User: How can a small binder grip a helical surface where greasy methionines sit among acidic side chains? The target is a putative Zn-dependent protease with an MMP-like domain, from Alphaproteobacteria.

Target: MPDADTLAQYRDLVKDTTIDSNTLLSTDYFNHFNEVIMLLSMLGDMPEMLDDIRAWQPKTYKQHFEGSGLGFASLAIDAYDHVPPEFREPFDRVVAELEATIAEAVVALEAESESPEMLGFLASDYWQRLQKLVDRGSAIVHGATEQATLDQDAIDALF

Starting binder: MTREAVELYKEFLRSGSENADEYLKRLEELNGIEFTEEEKDVFRENYVKGFQVLMEKIKRRRR

In silico complex, binder last:
């Protein structure tokens, strides 16, 4: 369990990992979404990838790291409990959008499963939408709200 | 692109950022190709964009 020096300890421990020292979140979480994006990007050339897309299942942050081979996986899981709400809440919202968009994509692709041209067209639309969401999520992980952090600190000081 | 390359990418995504250089080496070996440092850097910065760049190179080599 963390003590008074917990943030300083996490800052040191997360060096040379993808865990951000400010947010305590890692972009490696988005890799299970990157799997779907890769599969979608190939679907026009390899329609059998639809089977792989159907089989894909969302993971929570902790589930992803529990199942990973990353050396810092347990650190990522522990650090997650300490993520400040100003990063955790927008992070959770992006994750929800990613999951909803993938679920929408699966339904649309199944409806066109007998048309390779339509699969390719739809898949291109969906993987680009998902990539934008991953990019937004990655920005949040790297402190996209950093410019707003000083404004928030000033507001907090008034209360 | 072969099923084998797809499964290698999935394996990389499960193991994550620590294994990017190993993944790139295995992909080079699988395809009998050498990637430039610039191509590898694109992959390290953005896995999906990098994957697309690398697959494009592999596709052109085979044709």
């Amino acid at each position: 369990m963390p003590d008074a020096d917990t943030l300083a300890q996490y800052r040191d421990l997360v060096k040379d990992t993808t865990i951000d020292s400010n947010t305590l979140l890692s972009t490696d979480y988005f890799n299970h979404f990157n799997e779907v994006i890769m599969l979608l990007s190939m679907l026009g050339d390899m329609p059998e990838m639809l089977d792989d897309i159907r089989a894909w299942q969302p993971k929570t942050y902790k589930q992803h790291f529990e199942g990973s081979g990353l050396g810092f996986a347990s650190l990522a899981i522990d650090a997650y409990d300490h993520v400040p709400p100003e990063f955790r809440e927008p992070f959770d919202r992006v994750v929800a959008e990613l999951e909803a968009t993938i679920a929408e994509a699966v339904v649309a692709l199944e409806a066109e499963s007998e048309s390779p041209e339509m699969l390719g067209f739809l898949a291109s639309d969906y993987w680009q939408r998902l990539q934008k969401l991953v990019d937004r999520g990655s920005a949040i992980v790297h402190g996209a709200t950093e410019q707003a952090t000083l404004d928030q600190d000033a507001i907090d000081a008034l209360f | 692109m072969t099923r084998e390359a797809v499964e290698l990418y999935k394996e990389f995504l499960r193991s994550g950022s620590e294994n990017a250089d190993e993944y790139l080496k295995r992909l080079e070996e699988l395809n009998g190709i050498e990637f430039t440092e610039e191509e590898k850097d694109v992959f390290r910065e953005n896995y999906v964009k990098g994957f697309q760049v690398l697959m494009e190179k592999i596709k052109r080599r085979r044709r």

Advisor: All structures and outcomes here are computed, with no binding measurements behind them. The binder starts with V6, Y9 and F51 against target M38, while R3 and K10 pair with target D52. Each trial is compared with the reference, the best design so far.

User: In your opinion, does Y9L/Y47R/F51L push affinity up or down?

Advisor: Neither, by prediction. Both leucines still meet target M38, but L51 loses target M42 and R47 only grazes target N31. A new salt bridge from binder R14 to target E35 may compensate.

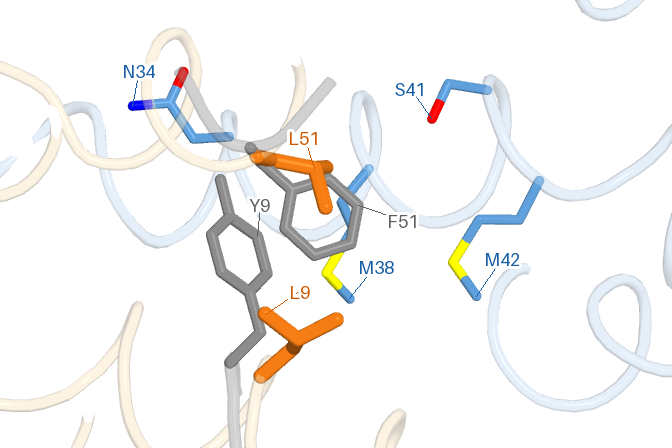
F51L and Y9L near target M38 and M42, with old side chains gray, new ones orange and target residues blue. Dashes in these pictures mark polar contacts in a single prediction; the text follows the consensus of the predictions, so the two can differ.

User: Real talk, is N19K/M55R bad news for binding?

Advisor: No, predicted binding rises, making this the reference. Loop position 19 stays out of contact. In helix 4, M55 had no steady partner, whereas R55 lies against target M42, hydrogen-bonds to the S41 backbone and pairs with D45, which binder K59 releases. Arginine's greasy stem and charged tip probably suit this mixed patch.

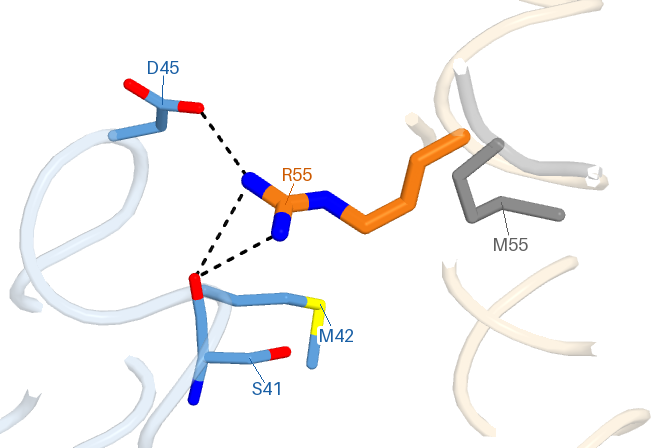
M55R beside target S41, M42 and D45.

User: Can you tell me whether Y9L/S17G/F51Y damages the interface?

Advisor: Yes, modelled binding suffers. L9 and Y51 keep their methionine contacts, and G17 makes a backbone hydrogen bond to target D28. However, binder K10 leaves target M38, and L13 loses its backbone bond to target N31. No single culprit emerges.

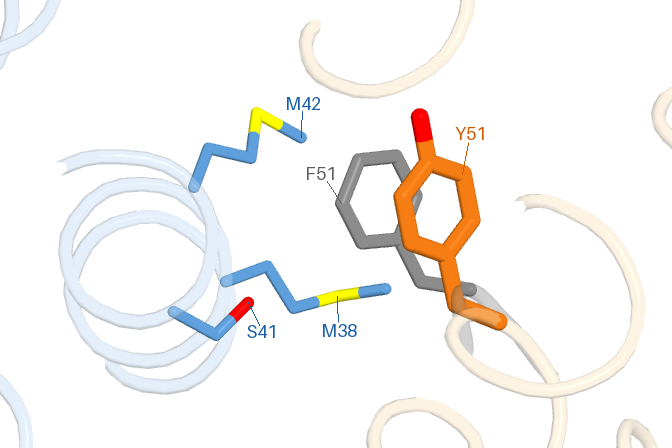
F51Y beside target M38 and M42.

User: I need a binder at least as good as the reference. Does S15L/S17F/R55H clear that bar?

Advisor: No, it is predicted to fall far short, with no reliable bound arrangement. Bulky groups replace two serines near target L70, and histidine is shorter than R55 and mostly neutral. Crowding or a lost salt bridge could be responsible.

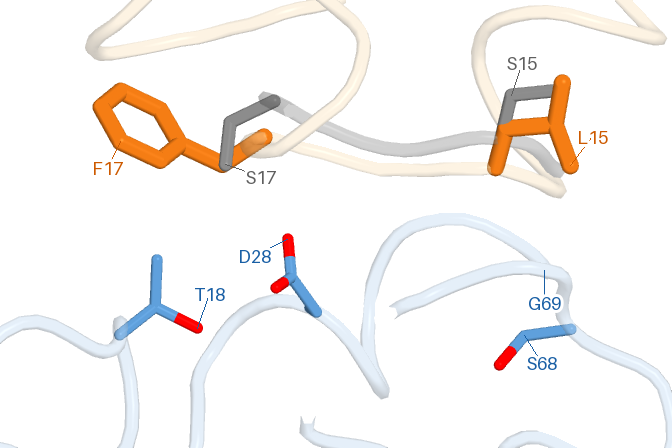
S17F and S15L near target T18, D28, S68 and G69.

User: Which way does E18L/F51W/R55Q move affinity?

Advisor: Sharply down, in the model. Binder E18 lay against target L70 and F72 and hydrogen-bonded to the G71 backbone; leucine does neither. Q55 loses all of arginine's contacts. W51 still meets both methionines, so the other replacements are likelier causes.

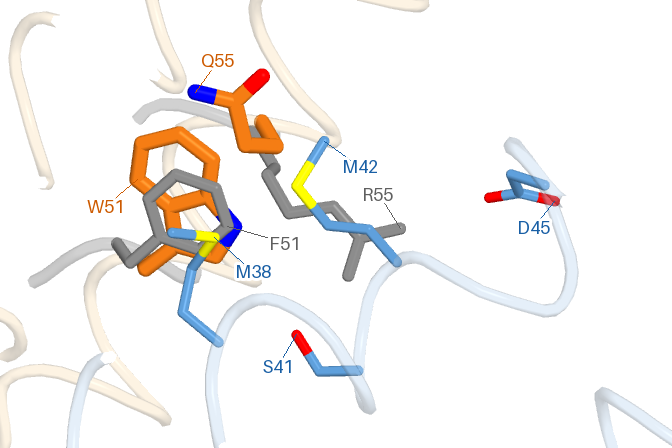
F51W and R55Q near target M38, M42 and D45.

User: Is S15Q/F51I bad news?

Advisor: Yes, computed binding weakens. Q15, like the serine, only skims the target loop. I51 loses target M38 and M42, perhaps because its short, branched side chain lacks the ring's reach.

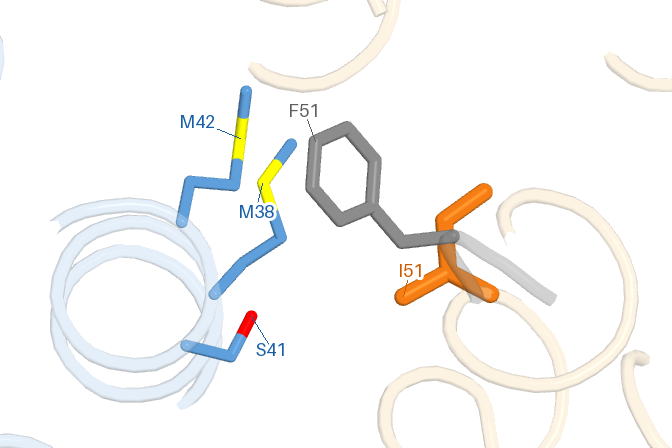
F51I near target M38 and M42.

User: Would R14E/G16E damage the interface?

Advisor: Yes, predicted binding suffers badly, and the binder finds no convincing placement. The old residues only brushed target S68 and L70. Added negative charge may be repelled by this acidic surface, or the binder loop may need glycine's flexibility.

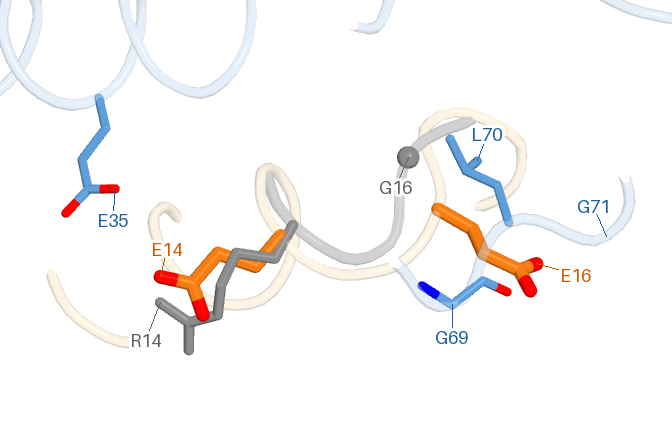
G16E and R14E near target E35 and L70.

User: Does G16I/F51Y at least equal the reference?

Advisor: Yes, it is predicted to match it, so the reference stays. I16 grazes target N31 instead of L70, and Y51 keeps M38 but loses M42. Glycine thus seems dispensable at 16, which points toward charge in the previous trial.

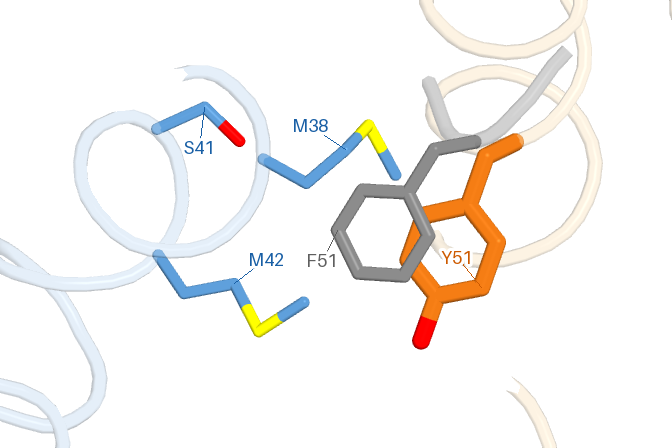
F51Y near target M38 and M42.

User: Up or down for F51M/R55K?

Advisor: Down, by prediction. M51 holds neither target methionine. K55 keeps the charge but merely brushes target S41, losing M42 and D45. Arginine's broad, hydrogen-bonding tip may matter beyond its charge, though the two losses cannot be separated.

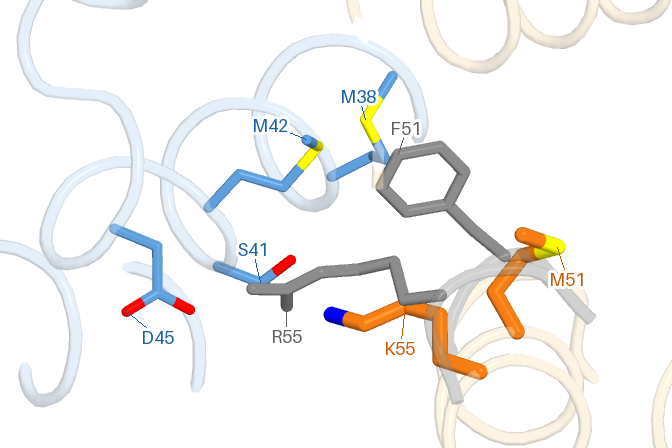
R55K and F51M near target M38, S41, M42 and D45.

User: Frankly, does R14L/Q52A/R55V hurt?

Advisor: Yes, modelled binding drops steeply. L14 only skims the target loop, A52 loses glutamine's hydrogen bond to target S41, and V55 has no steady partner. Shortening both helix 4 side chains probably leaves the S41 to D45 patch unserved.

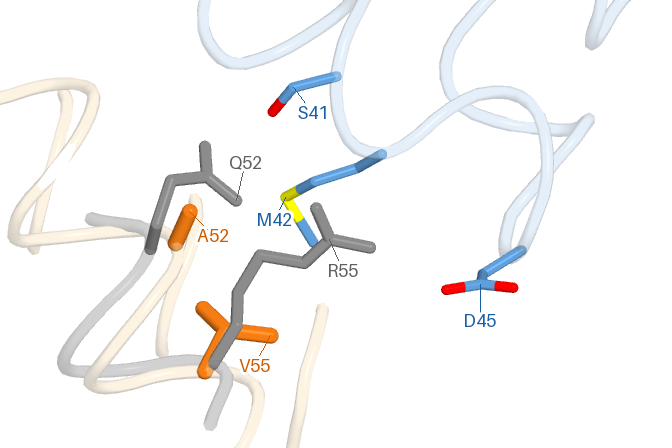
R55V and Q52A near target S41, M42 and D45.

User: Could you say whether N46R/Y47P/Q52L harms the interface?

Advisor: No, it likely benefits binding and becomes the reference. Binder loop position 46, previously unengaged, now forms a salt bridge with target D135, and R14 pairs with target E35. P47 loosens the contact with target N31, and L52 trades the S41 hydrogen bond for light contact with S41 and W127. The new charge pairs plausibly outweigh these losses.

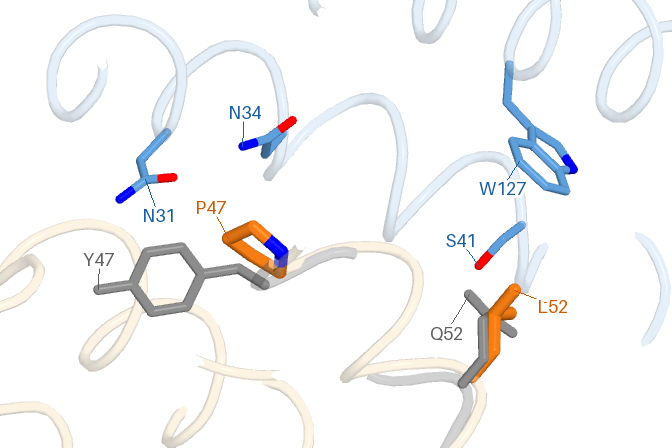
Y47P and Q52L near target N31, N34, S41 and W127.

User: Does V6I/S15A/R62S meet the reference's standard?

Advisor: Yes, it surpasses it in prediction and takes its place. In helix 1, V6 only grazed the target, whereas I6 nestles against target M46 and M49. A15 remains peripheral and position 62 touches nothing steadily, so isoleucine's extra carbon is the likeliest contributor.

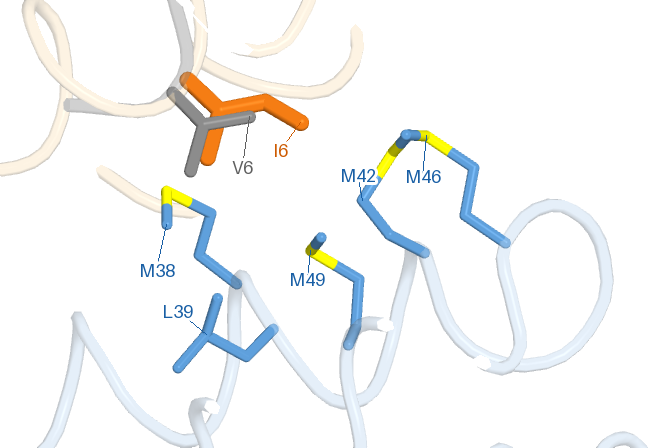
V6I among target M38, M46 and M49.

User: What is your view of R3K/K10A/R55G, up or down?

Advisor: Far down, as computed. K3 and A10 both lose salt bridges to target D52, and alanine scarcely reaches the surface that lysine covered around E35 and M38. G55 has no side chain for target D45. Losing these anchors together probably explains the drop.

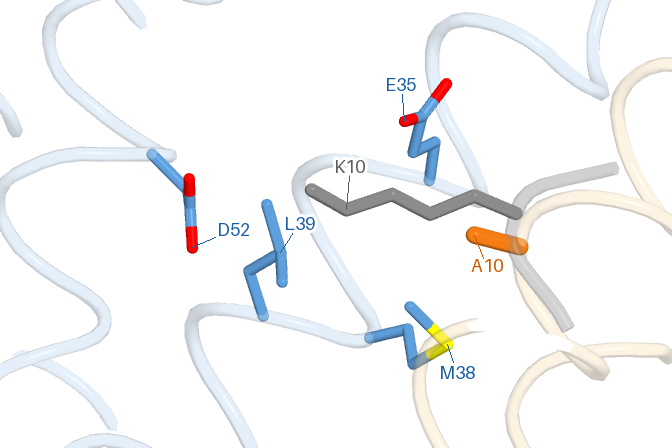
K10A near target E35, M38, L39 and D52.

User: Is Y9F/V53I bad for binding?

Advisor: No, predicted binding rises, and this becomes the reference. F9 meets target M38 as tyrosine did, and position 53 stays out of contact. Binder I6 gains target M38 while K10 loses it. Dropping a hydroxyl may suit the greasy surroundings, but the contacts don't settle the cause.

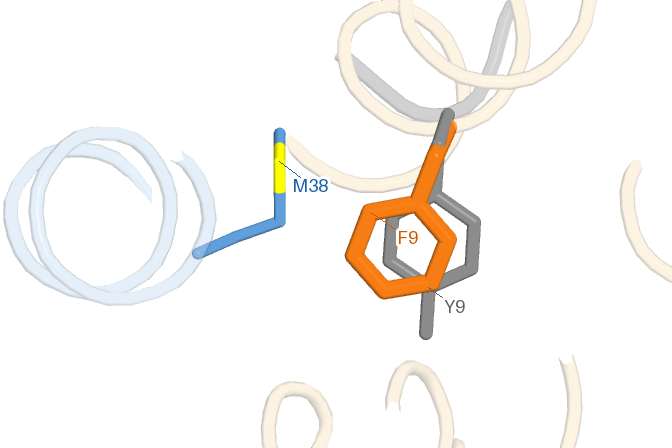
Y9F beside target M38.

User: Does I6V/F12I/L24M damage the interface?

Advisor: Yes, expected binding suffers greatly. V6 touches target M42 in place of M38, M46 and M49. Positions 12 and 24 have no steady target contact before or after, but might support the binder's fold, so valine need not explain everything.

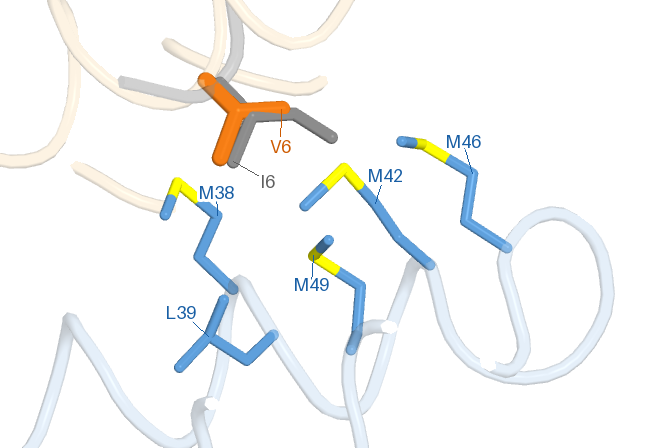
I6V among target M38, M42, M46 and M49.

User: Is R3E/F51L at least as good as the reference?

Advisor: No, it is predicted to fall far short. L51 keeps both methionine contacts, but E3 loses the salt bridge to target D52, and binder I6 slips off target M38 and M49. Since F51L appeared in a neutral trial, the charge reversal is the stronger suspect.

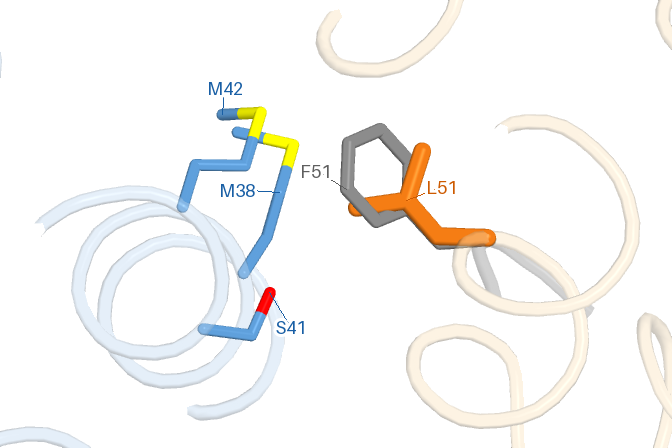
F51L beside target M38 and M42.

User: Does K10R/E18D/Y23I raise or lower affinity?

Advisor: Neither, the model suggests, so the reference stands. R10 keeps lysine's contacts, adding target M38 and a salt bridge to E35. The shorter D18 loses the target loop, and position 23 stays out of contact. Gain and loss may cancel.

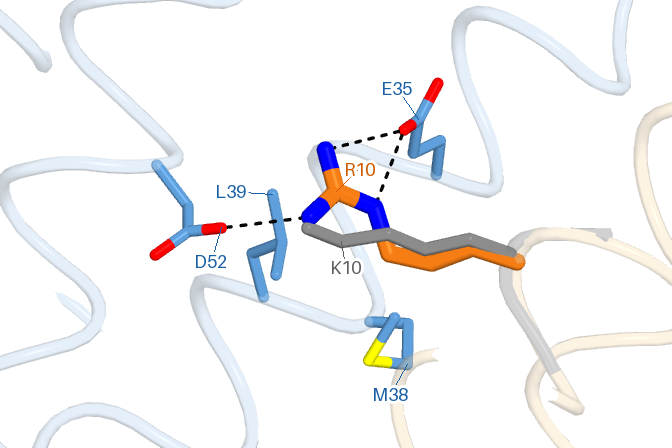
K10R near target E35, M38, L39 and D52.

User: Which design is best overall?

Advisor: The one carrying V6I/Y9F/S15A/N19K/N46R/Y47P/Q52L/V53I/M55R/R62S, with a confidently modelled interface and far better predicted binding than the start.

Its sequence: MTREAIELFKEFLRAGSEKADEYLKRLEELNGIEFTEEEKDVFRERPVKGFLILREKIKRRSR

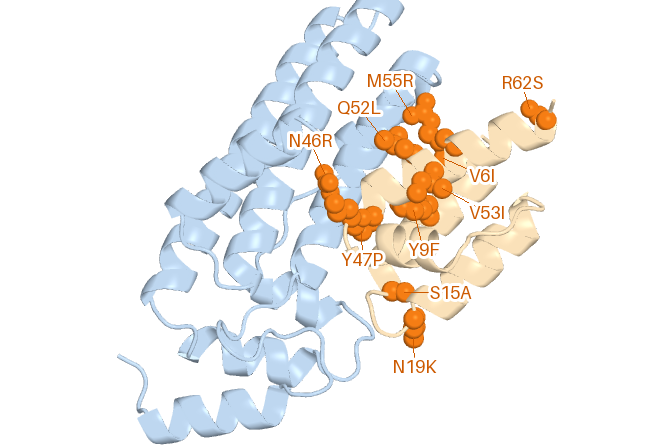
The final complex, with the target pale blue, the binder pale orange and side chains that differ from the start as orange spheres.

User: What does this target want from a binder?

Advisor: The predictions favor a hydrophobic center ringed by positive charge. Binder I6, F9 and F51 cover the target's methionines, L13 lies along target N31 to E35, and V48 and L52 meet target W127. Around them, binder R3 and lysine or arginine at 10 pair with target D52, R14 with E35, R46 with D135, and R55 with D45. Binder E18 holds the target's L70 to F72 loop, though its loss can apparently be offset.

The predictions disfavor acids at binder positions 3, 14 and 16, isoleucine or methionine at 51, and every trial that replaces R55. All replacements come in groups, so these preferences remain inferences.